An isoleucine flanked by glycines on a loop was the most distinctive residue of the site on the target, a DUF4926 domain-containing protein. Strands bearing acidic residues, threonines, a leucine and a tyrosine made up much of the remaining surface. The binder was a nanobody of 123 residues.

Target sequence: MEFNQYDVVKVLEIHNPEKLKGCGSGIGYSSPKIGDIGTIVEIYTDPFLGYDIECSDEQGITKWLTTFQPSEIKMELV

Starting nanobody: QVQLVESGGGLVQAGGSLRLSCAASGATSSLRYMTWFRQAPGKEREFVAAVKTSGGRTTYLPSVKGRFTISRDNAKNTVYLQMSSLKPEDTAVYYCGGFPGPTWSEGDENSYWGQGTQVTVSS

The predicted pose of the binder on its target:
């Protein structure tokens, strides 16, 4: 329900197909996928409530950094 | 309302270096990320590097990490991409981008792209 900056989350569902299109529309070299573990690195409300979620590979290199509005994603605290 | 102009592209031998610049003007305070993307002939546009405008955190495509450095000169509203150890596979048009967040939708009025600058790395 409520998430805070630096929470670690698991992606359960993605409800916006635009967020699955790959890195040509965002930072990173891959797309968000169900099952990915990410960190909420920023929360902002202007112009909309959004979570900037970063998923990194085993070497700590950003795989994707993606903004999700609450309606676009189902996620759970890890 | 934001203009981005790239410069510094050119022809260089493999193993060489180039420094790309992206001058930003206009209402730049809305931009939270400045980025470099590239597009080679017949390929999709590919993320290369990003710098967050607050705090300066950087992120890189794995194949360029350690060879390319993105940096920002706040006083000049300019973003640089220092490229070294260049390879023929780095040949592409390099685009500067300025965005209000780390993702953007097609047609987003608050996201800006430069015209691109050609980088050609000969073997």
């Amino acid at each position: 329900m409520e998430f805070n900056q630096y929470d670690v989350v698991k992606v359960l569902e993605i409800h916006n197909p635009e967020k699955l299109k790959g890195c040509g529309s965002g930072i990173g070299y891959s797309s968000p996928k169900i099952g990915d573990i990410g960190t909420i690195v920023e929360i902002y409300t202007d112009p909309f409530l959004g979570y900037d979620i970063e998923c990194s590979d085993e070497q700590g290199i950003t795989k994707w950094l993606t903004t999700f509005q609450p309606s676009e994603i189902k996620m759970e605290l890890v | 309302q934001v203009q981005l102009v790239e410069s510094g592209g050119g022809l260089v031998q493999a193993g060489g270096s180039l420094r790309l610049s992206c001058a930003a003007s206009g209402a730049t305070s809305s931009l939270r990320y400045m980025t470099w993307f590239r597009q080679a002939p017949g390929k999709e546009r590919e993320f290369v590097a990003a710098v967050k405008t607050s705090g300066g955190r950087t992120t890189y495509l794995p194949s360029v990490k350690g060879r390319f450095t993105i940096s920002r000169d706040n006083a000049k509203n300019t973003v640089y991409l220092q490229m070294s150890s260049l390879k023929p596979e780095d040949t592409a048009v390099y685009y500067c981008g300025g965005f209000p967040g780390p993702t953007w939708s097609e047609g987003d009025e608050n996201s800006y792209w430069g015209q691109g600058t050609q980088v050609t790395v000969s073997s």

Every structure and binding outcome described here came from computation, and none was measured experimentally. Numbering is sequential along each chain and follows no antibody scheme. Residues belong to the nanobody unless marked as the target's.

In the starting design, which served as the first running best, Tyr33, Phe47, Ala50, Thr59 and Pro102 surrounded target Ile27. Lys52 and Arg57 formed salt bridges with target Glu42 and Glu54, respectively.

## Mutant 1: positions 32 and 33

Leucine in place of Arg32 and alanine in place of Tyr33 made predicted binding much weaker. In CDR1, Arg32 had rested against target Tyr44, and Tyr33 against target Ile27 and Leu65. The mutant could not be placed reliably on the target. Losing the ring may have uncovered a hydrophobic patch, but the two mutations were not separated.

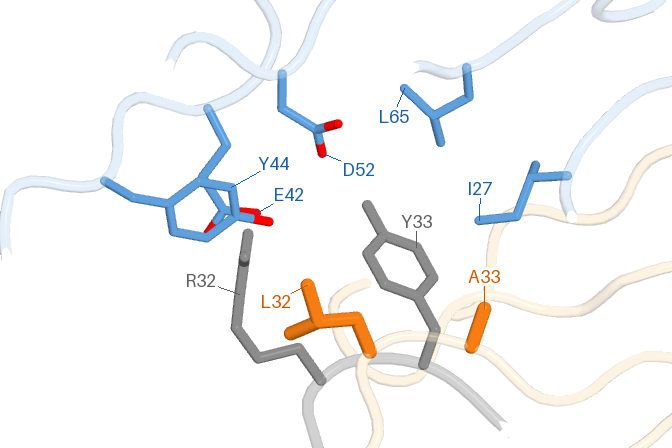
Leucine in place of Arg32 and alanine in place of Tyr33 near target Ile27, Tyr44 and Leu65, with old side chains gray, new ones orange and target residues blue. Each close-up shows one of several predicted models, with close polar atoms joined by dashes; the description keeps to bonds found in a majority of the models.

## Mutant 2: position 57

With glutamine in place of Arg57, predicted binding was essentially unchanged. This CDR2 position lost its salt bridge to target Glu54 and found no lasting partner, while Pro102 lost contact with target Thr66. The salt bridge therefore appeared dispensable. The starting design was kept.

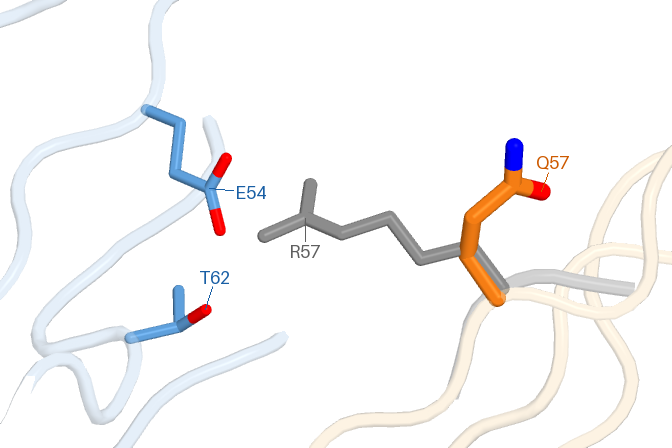
Glutamine in place of Arg57, near target Glu54 and Thr62.

## Mutant 3: positions 50, 59 and 102

Isoleucine in place of Ala50, serine in place of Thr59 and phenylalanine in place of Pro102 gave far weaker predicted binding. All three original residues had touched target Ile27, and Pro102 also shared a backbone hydrogen bond with it. No dependable complex emerged, so crowding by the two larger side chains was only a possible explanation.

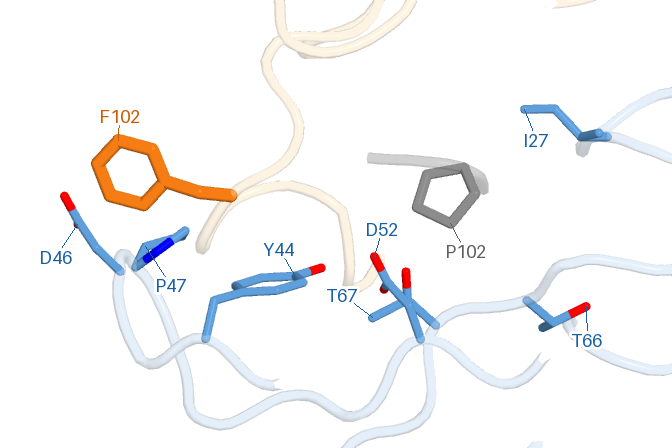
Phenylalanine in place of Pro102, overlaid on the earlier pose near target Ile27, Asp52 and Thr67.

## Mutant 4: positions 32 and 57

Tyrosine in place of Arg32, together with isoleucine in place of Arg57, weakened predicted binding sharply. The arginines had contacted target Tyr44 and Glu54, respectively. The mutant's placement was too uncertain to show what either replacement did.

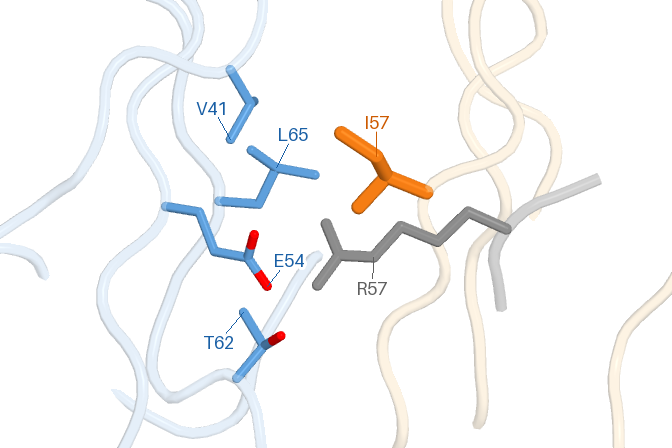
Isoleucine in place of Arg57, near target Glu54, Thr62 and Leu65.

## Mutant 5: positions 32, 102 and 104

With lysine in place of Arg32, leucine in place of Pro102 and phenylalanine in place of Trp104, predicted binding was weaker. Arg32 had lain against target Tyr44, while Pro102 and Trp104 in CDR3 had made backbone hydrogen bonds to target Ile27 and Ser25. That hold on the loop may have been disturbed, although no trustworthy pose was available to confirm it.

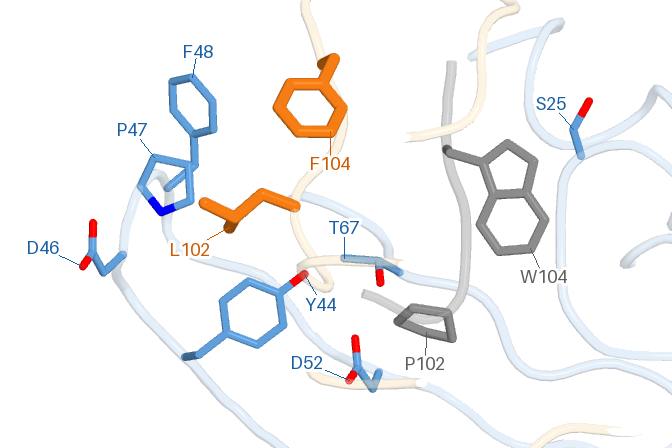
Leucine in place of Pro102 and phenylalanine in place of Trp104, overlaid on the earlier pose near target Ser25, Tyr44 and Thr67.

## Mutant 6: position 57

Tyrosine in place of Arg57 made predicted binding stronger. The salt bridge to target Glu54 gave way to a hydrogen bond with target Thr62 and packing against target Leu65. A ring tipped with a hydroxyl seemed to suit this partly polar, partly hydrophobic patch better than flexible arginine or glutamine. This mutant became the running best.

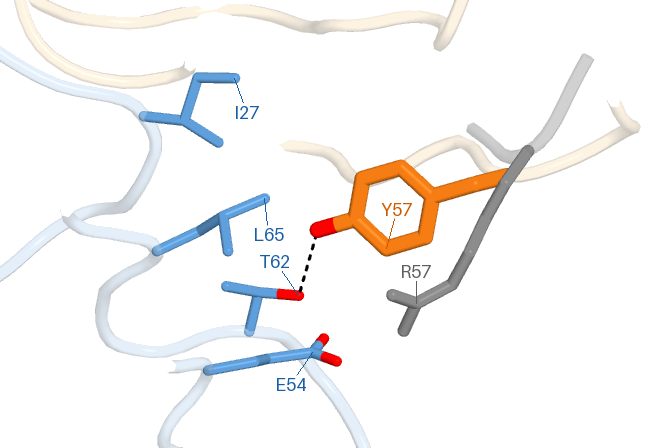
Tyrosine in place of Arg57, near target Glu54, Thr62 and Leu65.

## Mutant 7: positions 35, 57 and 101

Asparagine in place of Thr35, methionine in place of Tyr57 and serine in place of Gly101 left predicted binding much weaker. Met57 lacked the hydrogen bond to target Thr62 and only grazed target Leu65, and Asn35 and Ser101 made marginal contacts. Tyr33 gained a hydrogen bond to target Asp52, but Pro102 lost its backbone bond to target Ile27, and Trp104 its packing with target Ser25. No single mutation could be blamed.

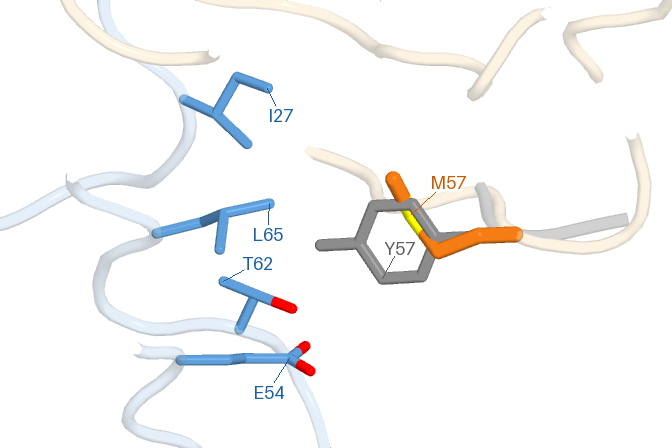
Methionine in place of Tyr57, near target Thr62 and Leu65.

## Mutant 8: positions 33 and 52

With phenylalanine in place of Tyr33 and asparagine in place of Lys52, predicted binding became far weaker. Tyr33 had covered target Ile27 and Leu65, and Lys52 had paired with target Glu42. Neutral asparagine cannot form that salt bridge, but the complex was modelled with little certainty, and the missing hydroxyl may also have mattered.

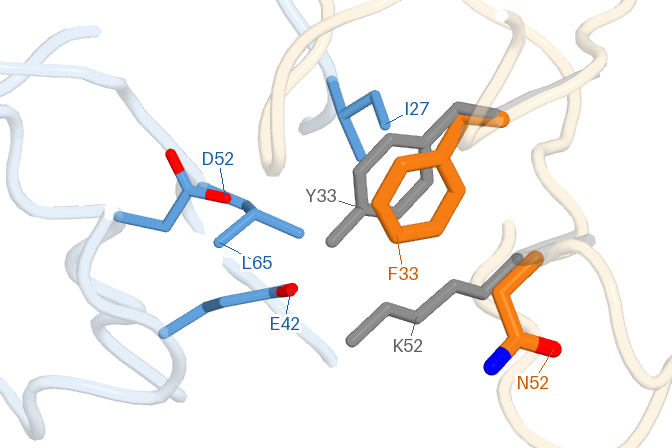
Phenylalanine in place of Tyr33 and asparagine in place of Lys52, overlaid on the earlier pose near target Ile27, Glu42 and Leu65.

## Mutant 9: positions 33 and 100

Leucine in place of Tyr33 and threonine in place of Pro100 greatly weakened predicted binding. No reliable arrangement was found. Leucine may have fitted target Ile27 and Leu65 less well than the ring, or Pro100, which had no steady contact, may have helped shape CDR3.

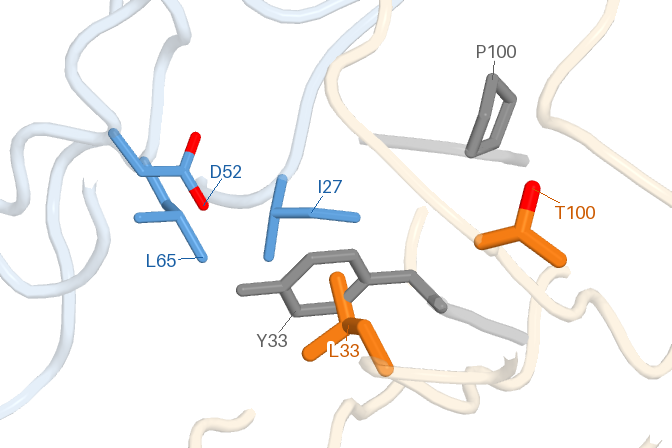
Leucine in place of Tyr33 and threonine in place of Pro100, with target Ile27, Asp52 and Leu65.

## Mutant 10: position 57

For isoleucine in place of Tyr57, the prediction was much weaker binding. The contacts with target Thr62 and Leu65 both disappeared. Hydrophobicity alone seemed insufficient here, probably because the short, branched side chain lacked tyrosine's reach and hydroxyl.

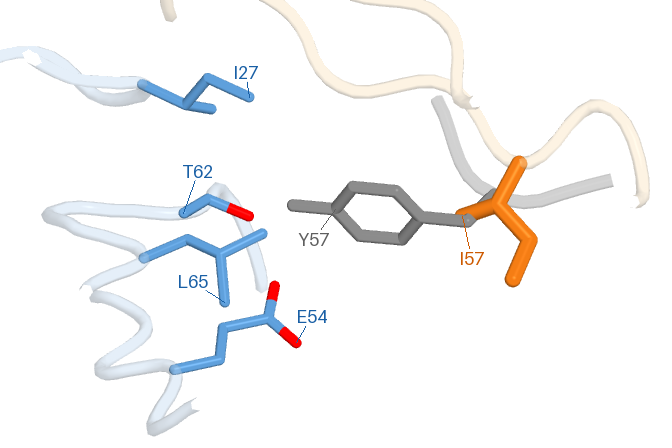
Isoleucine in place of Tyr57, near target Thr62 and Leu65.

## Mutant 11: positions 101 and 104

Arginine in place of Gly101 and tyrosine in place of Trp104 produced stronger predicted binding. Where glycine had made no steady contact, Arg101 lay against target Tyr44 and Thr67. Trp104 had covered target Ser25 through Ile27, whereas Tyr104 merely brushed target Lys19 and Thr66. Pro102 also lost its packing with target Thr67. Arginine's new contacts plausibly outweighed these losses, although neither mutation was tested alone. Both entered the running best.

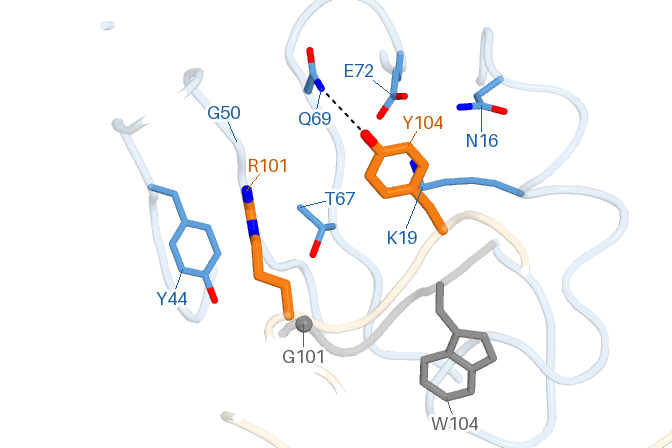
Arginine in place of Gly101 and tyrosine in place of Trp104 near target Lys19, Tyr44 and Thr67, with the old binder overlaid on the new pose.

## Mutant 12: position 102

Leucine in place of Pro102 weakened predicted binding. Proline had contacted target Asp52, Leu65 and Thr66, while leucine touched target Ile27 and Leu65 and hydrogen-bonded through its backbone to target Thr67. Elsewhere, Arg45 lost its hydrogen bond to the backbone of target Gly24, and Arg101 left target Tyr44. The local gains apparently did not repay these disruptions.

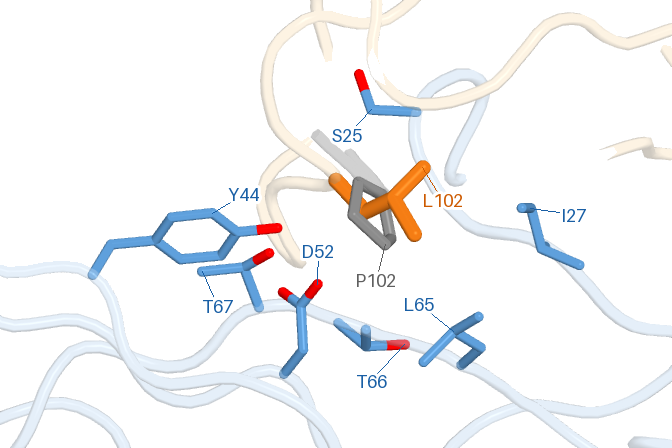
Leucine in place of Pro102, near target Ile27, Leu65 and Thr67.

## Mutant 13: positions 33 and 103

With valine in place of Tyr33 and lysine in place of Thr103, predicted binding was far weaker. Tyr33 had packed against target Ile27 and Leu65, and Thr103 had hydrogen-bonded to the backbone of target Ser25. Either mutation could have loosened the hold on the loop, but the model was too uncertain to tell.

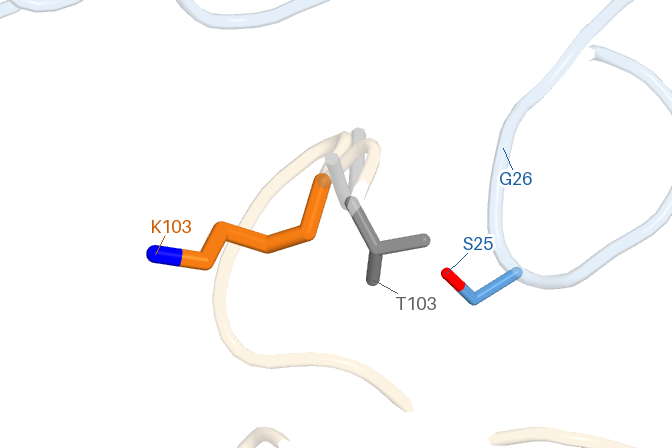
Lysine in place of Thr103, near target Ser25 and Gly26.

## Mutant 14: positions 32 and 57

Lysine in place of Arg32 and arginine in place of Tyr57 resulted in weaker predicted binding. Lys32 kept the salt bridge that Arg32 by then made with target Glu42, but lost its contacts with target Tyr44. Arg57 regained target Glu54 at the expense of target Thr62 and Leu65, a reversal of mutant 6 that probably contributed.

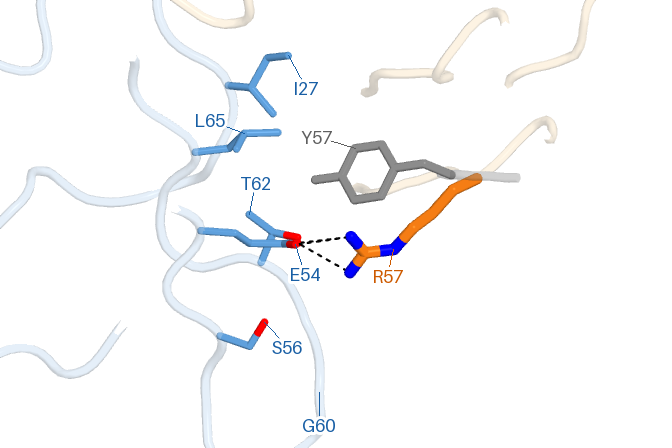
Arginine in place of Tyr57, near target Glu54, Thr62 and Leu65.

## Mutant 15: positions 102 and 104

Tyrosine in place of Pro102 and aspartate in place of Tyr104 left predicted binding about the same. In a shifted pose, Tyr102 exchanged proline's contacts for hydrogen bonds to target Lys19, Glu72 and the Thr67 backbone. Position 104, previously almost free, bonded through its backbone to target Gln69. Phe37 and Phe99 reached target Gly26, while Arg32 lost its hydrogen bond to target Tyr44. Gains and losses seemed to cancel, and the mutations were not kept.

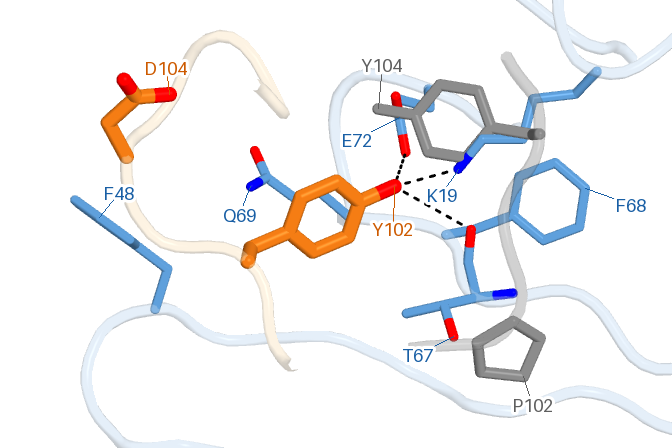
Tyrosine in place of Pro102 and aspartate in place of Tyr104 near target Lys19, Gln69 and Glu72, with the old binder overlaid on the new pose.

## Mutant 16: positions 59 and 104

Serine in place of Thr59 and phenylalanine in place of Tyr104 made predicted binding much weaker. Thr59 had packed against target Thr62 and hydrogen-bonded to its side chain and backbone, whereas serine only skimmed it and target Ile27. Phe104 gained packing with target Leu20, Gly26, Ile27 and Pro32, but Arg45 lost its bond to target Gly24. Threonine's methyl group may have oriented its hydroxyl, though this pair did not isolate that effect.

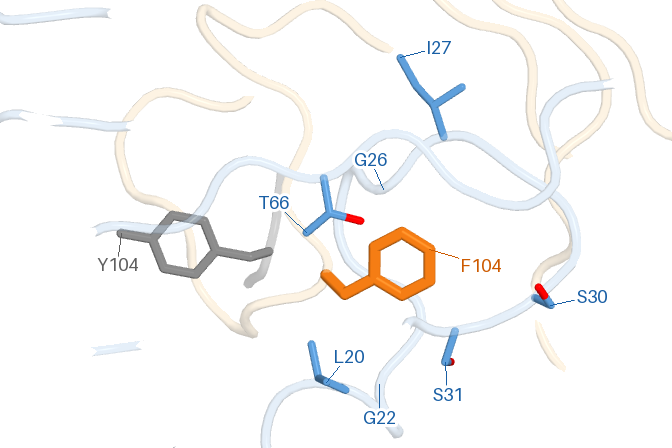
Phenylalanine in place of Tyr104, near target Leu20, Gly26 and Ile27.

## Mutant 17: position 101

Lysine in place of Arg101 made little difference to predicted binding. Lysine stayed against target Tyr44 and traded target Thr67 for a hydrogen bond to the backbone of target Asp46. As the pose moved, CDR3 gained contacts with target Gly26, Thr67 and Gln69, while Pro102 left target Asp52 and Leu65, and Arg45 left target Gly24. Either long, basic side chain seemed acceptable, and arginine was retained.

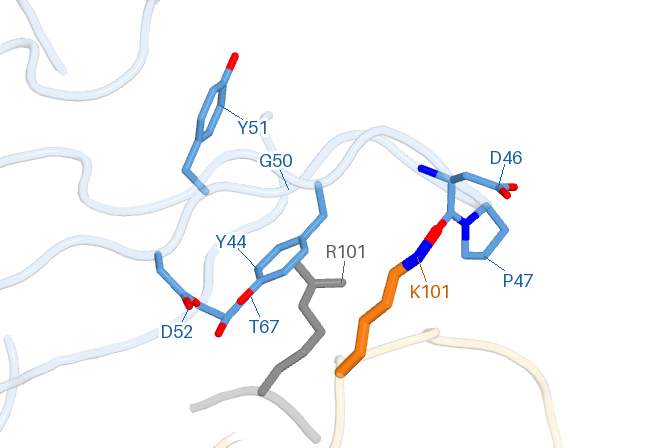
Lysine in place of Arg101, near target Tyr44, Asp46 and Thr67.

## Mutant 18: positions 32, 99 and 106

With lysine in place of Arg32, tyrosine in place of Phe99 and glutamine in place of Glu106, predicted binding was stronger. The pose shifted, and the salt bridge from position 32 moved from target Glu42 to target Asp52. Lys32 kept the contacts with target Tyr44 and added a hydrogen bond to target Thr67. Phe99 and Glu106 had only grazed target Ser25, whereas Tyr99 packed against target Ile27 and Gln106 had no steady partner.

Phe37 gained target Gly26, Tyr104 gained target Pro47, and Pro102 moved from target Asp52 and Leu65 to target Tyr44. Lys32 had also appeared in two mutants with weaker predicted binding, so the benefit may have depended on the combination. All three mutations joined the running best.

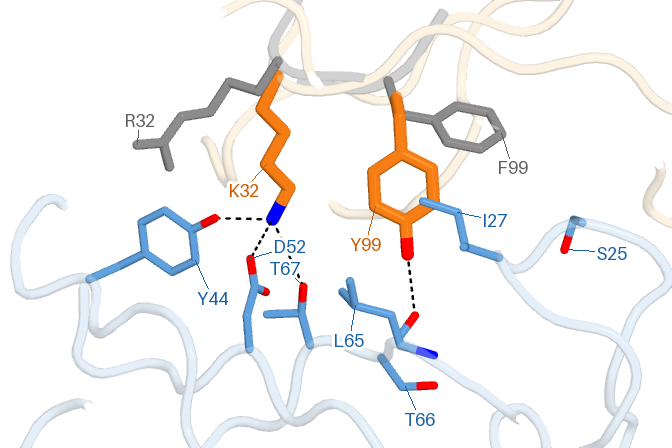
Lysine in place of Arg32 and tyrosine in place of Phe99, near target Ile27, Tyr44, Asp52 and Thr67.

## Mutant 19: positions 35, 102 and 104

Isoleucine in place of Thr35 and leucine in place of both Pro102 and Tyr104 gave weaker predicted binding. Position 35 still touched target Ile27, but in an altered pose Leu102 left target Tyr44 for target Ile27, Leu65 and Thr66. Leu104 lost tyrosine's packing with target Pro47 and Phe48. These losses may have outweighed the gains, which included a hydrogen bond from Tyr99 to the backbone of target Ser25.

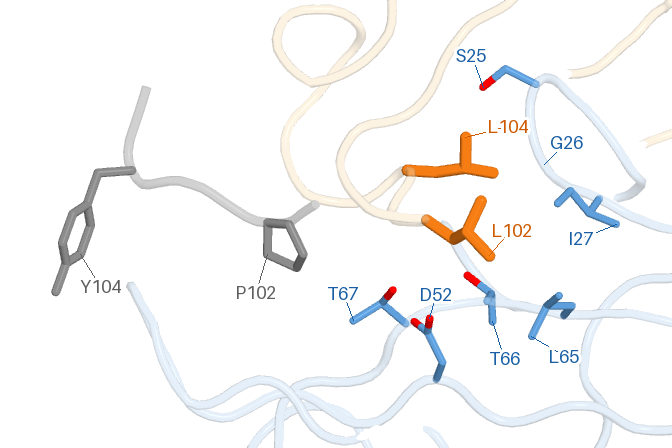
Leucine in place of Pro102 and Tyr104 near target Ile27, Leu65 and Thr66, with the old binder overlaid on the new pose.

## Overall best and design preferences

Mutant 18 was the overall best, with a confidently modelled interface and far stronger predicted binding than the start. Its accumulated mutations were Lys32, Tyr57, Tyr99, Arg101, Tyr104 and Gln106.

Final nanobody: QVQLVESGGGLVQAGGSLRLSCAASGATSSLKYMTWFRQAPGKEREFVAAVKTSGGYTTYLPSVKGRFTISRDNAKNTVYLQMSSLKPEDTAVYYCGGYPRPTYSQGDENSYWGQGTQVTVSS

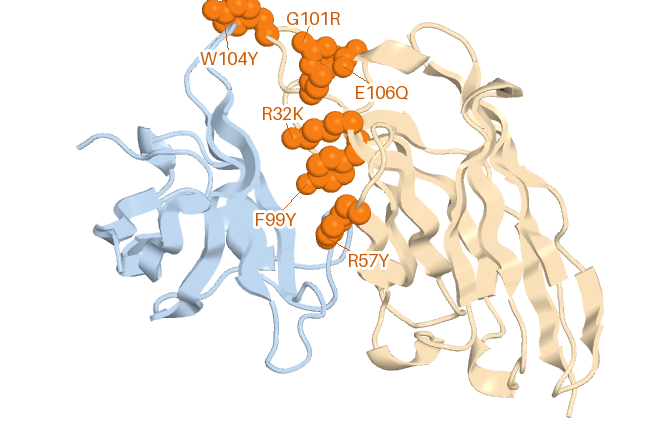
The final complex, with the target pale blue, the binder pale orange and side chains that differ from the start as orange spheres.

The predictions favored enclosing target Ile27 with aromatic Tyr33, Phe47 and Tyr99 and small Thr35 and Ala50, while Phe37, Arg45, Asn110 and Trp113 held the adjoining loop. The clearest preference was for tyrosine at position 57, which spanned target Thr62 and Leu65 beside the hydrogen-bonding Thr59. Basic side chains at positions 32 and 52 met target Asp52 and Glu42, and either arginine or lysine served at position 101.

The predictions disfavored isoleucine at position 57 and leucine at position 102, each tested alone, although tyrosine at 102 was tolerated alongside Asp104. Every mutant that replaced Tyr33, Lys52 or Thr59 had much weaker predicted binding. Those mutants all carried other mutations too, but on that evidence the predictions favored keeping all three residues.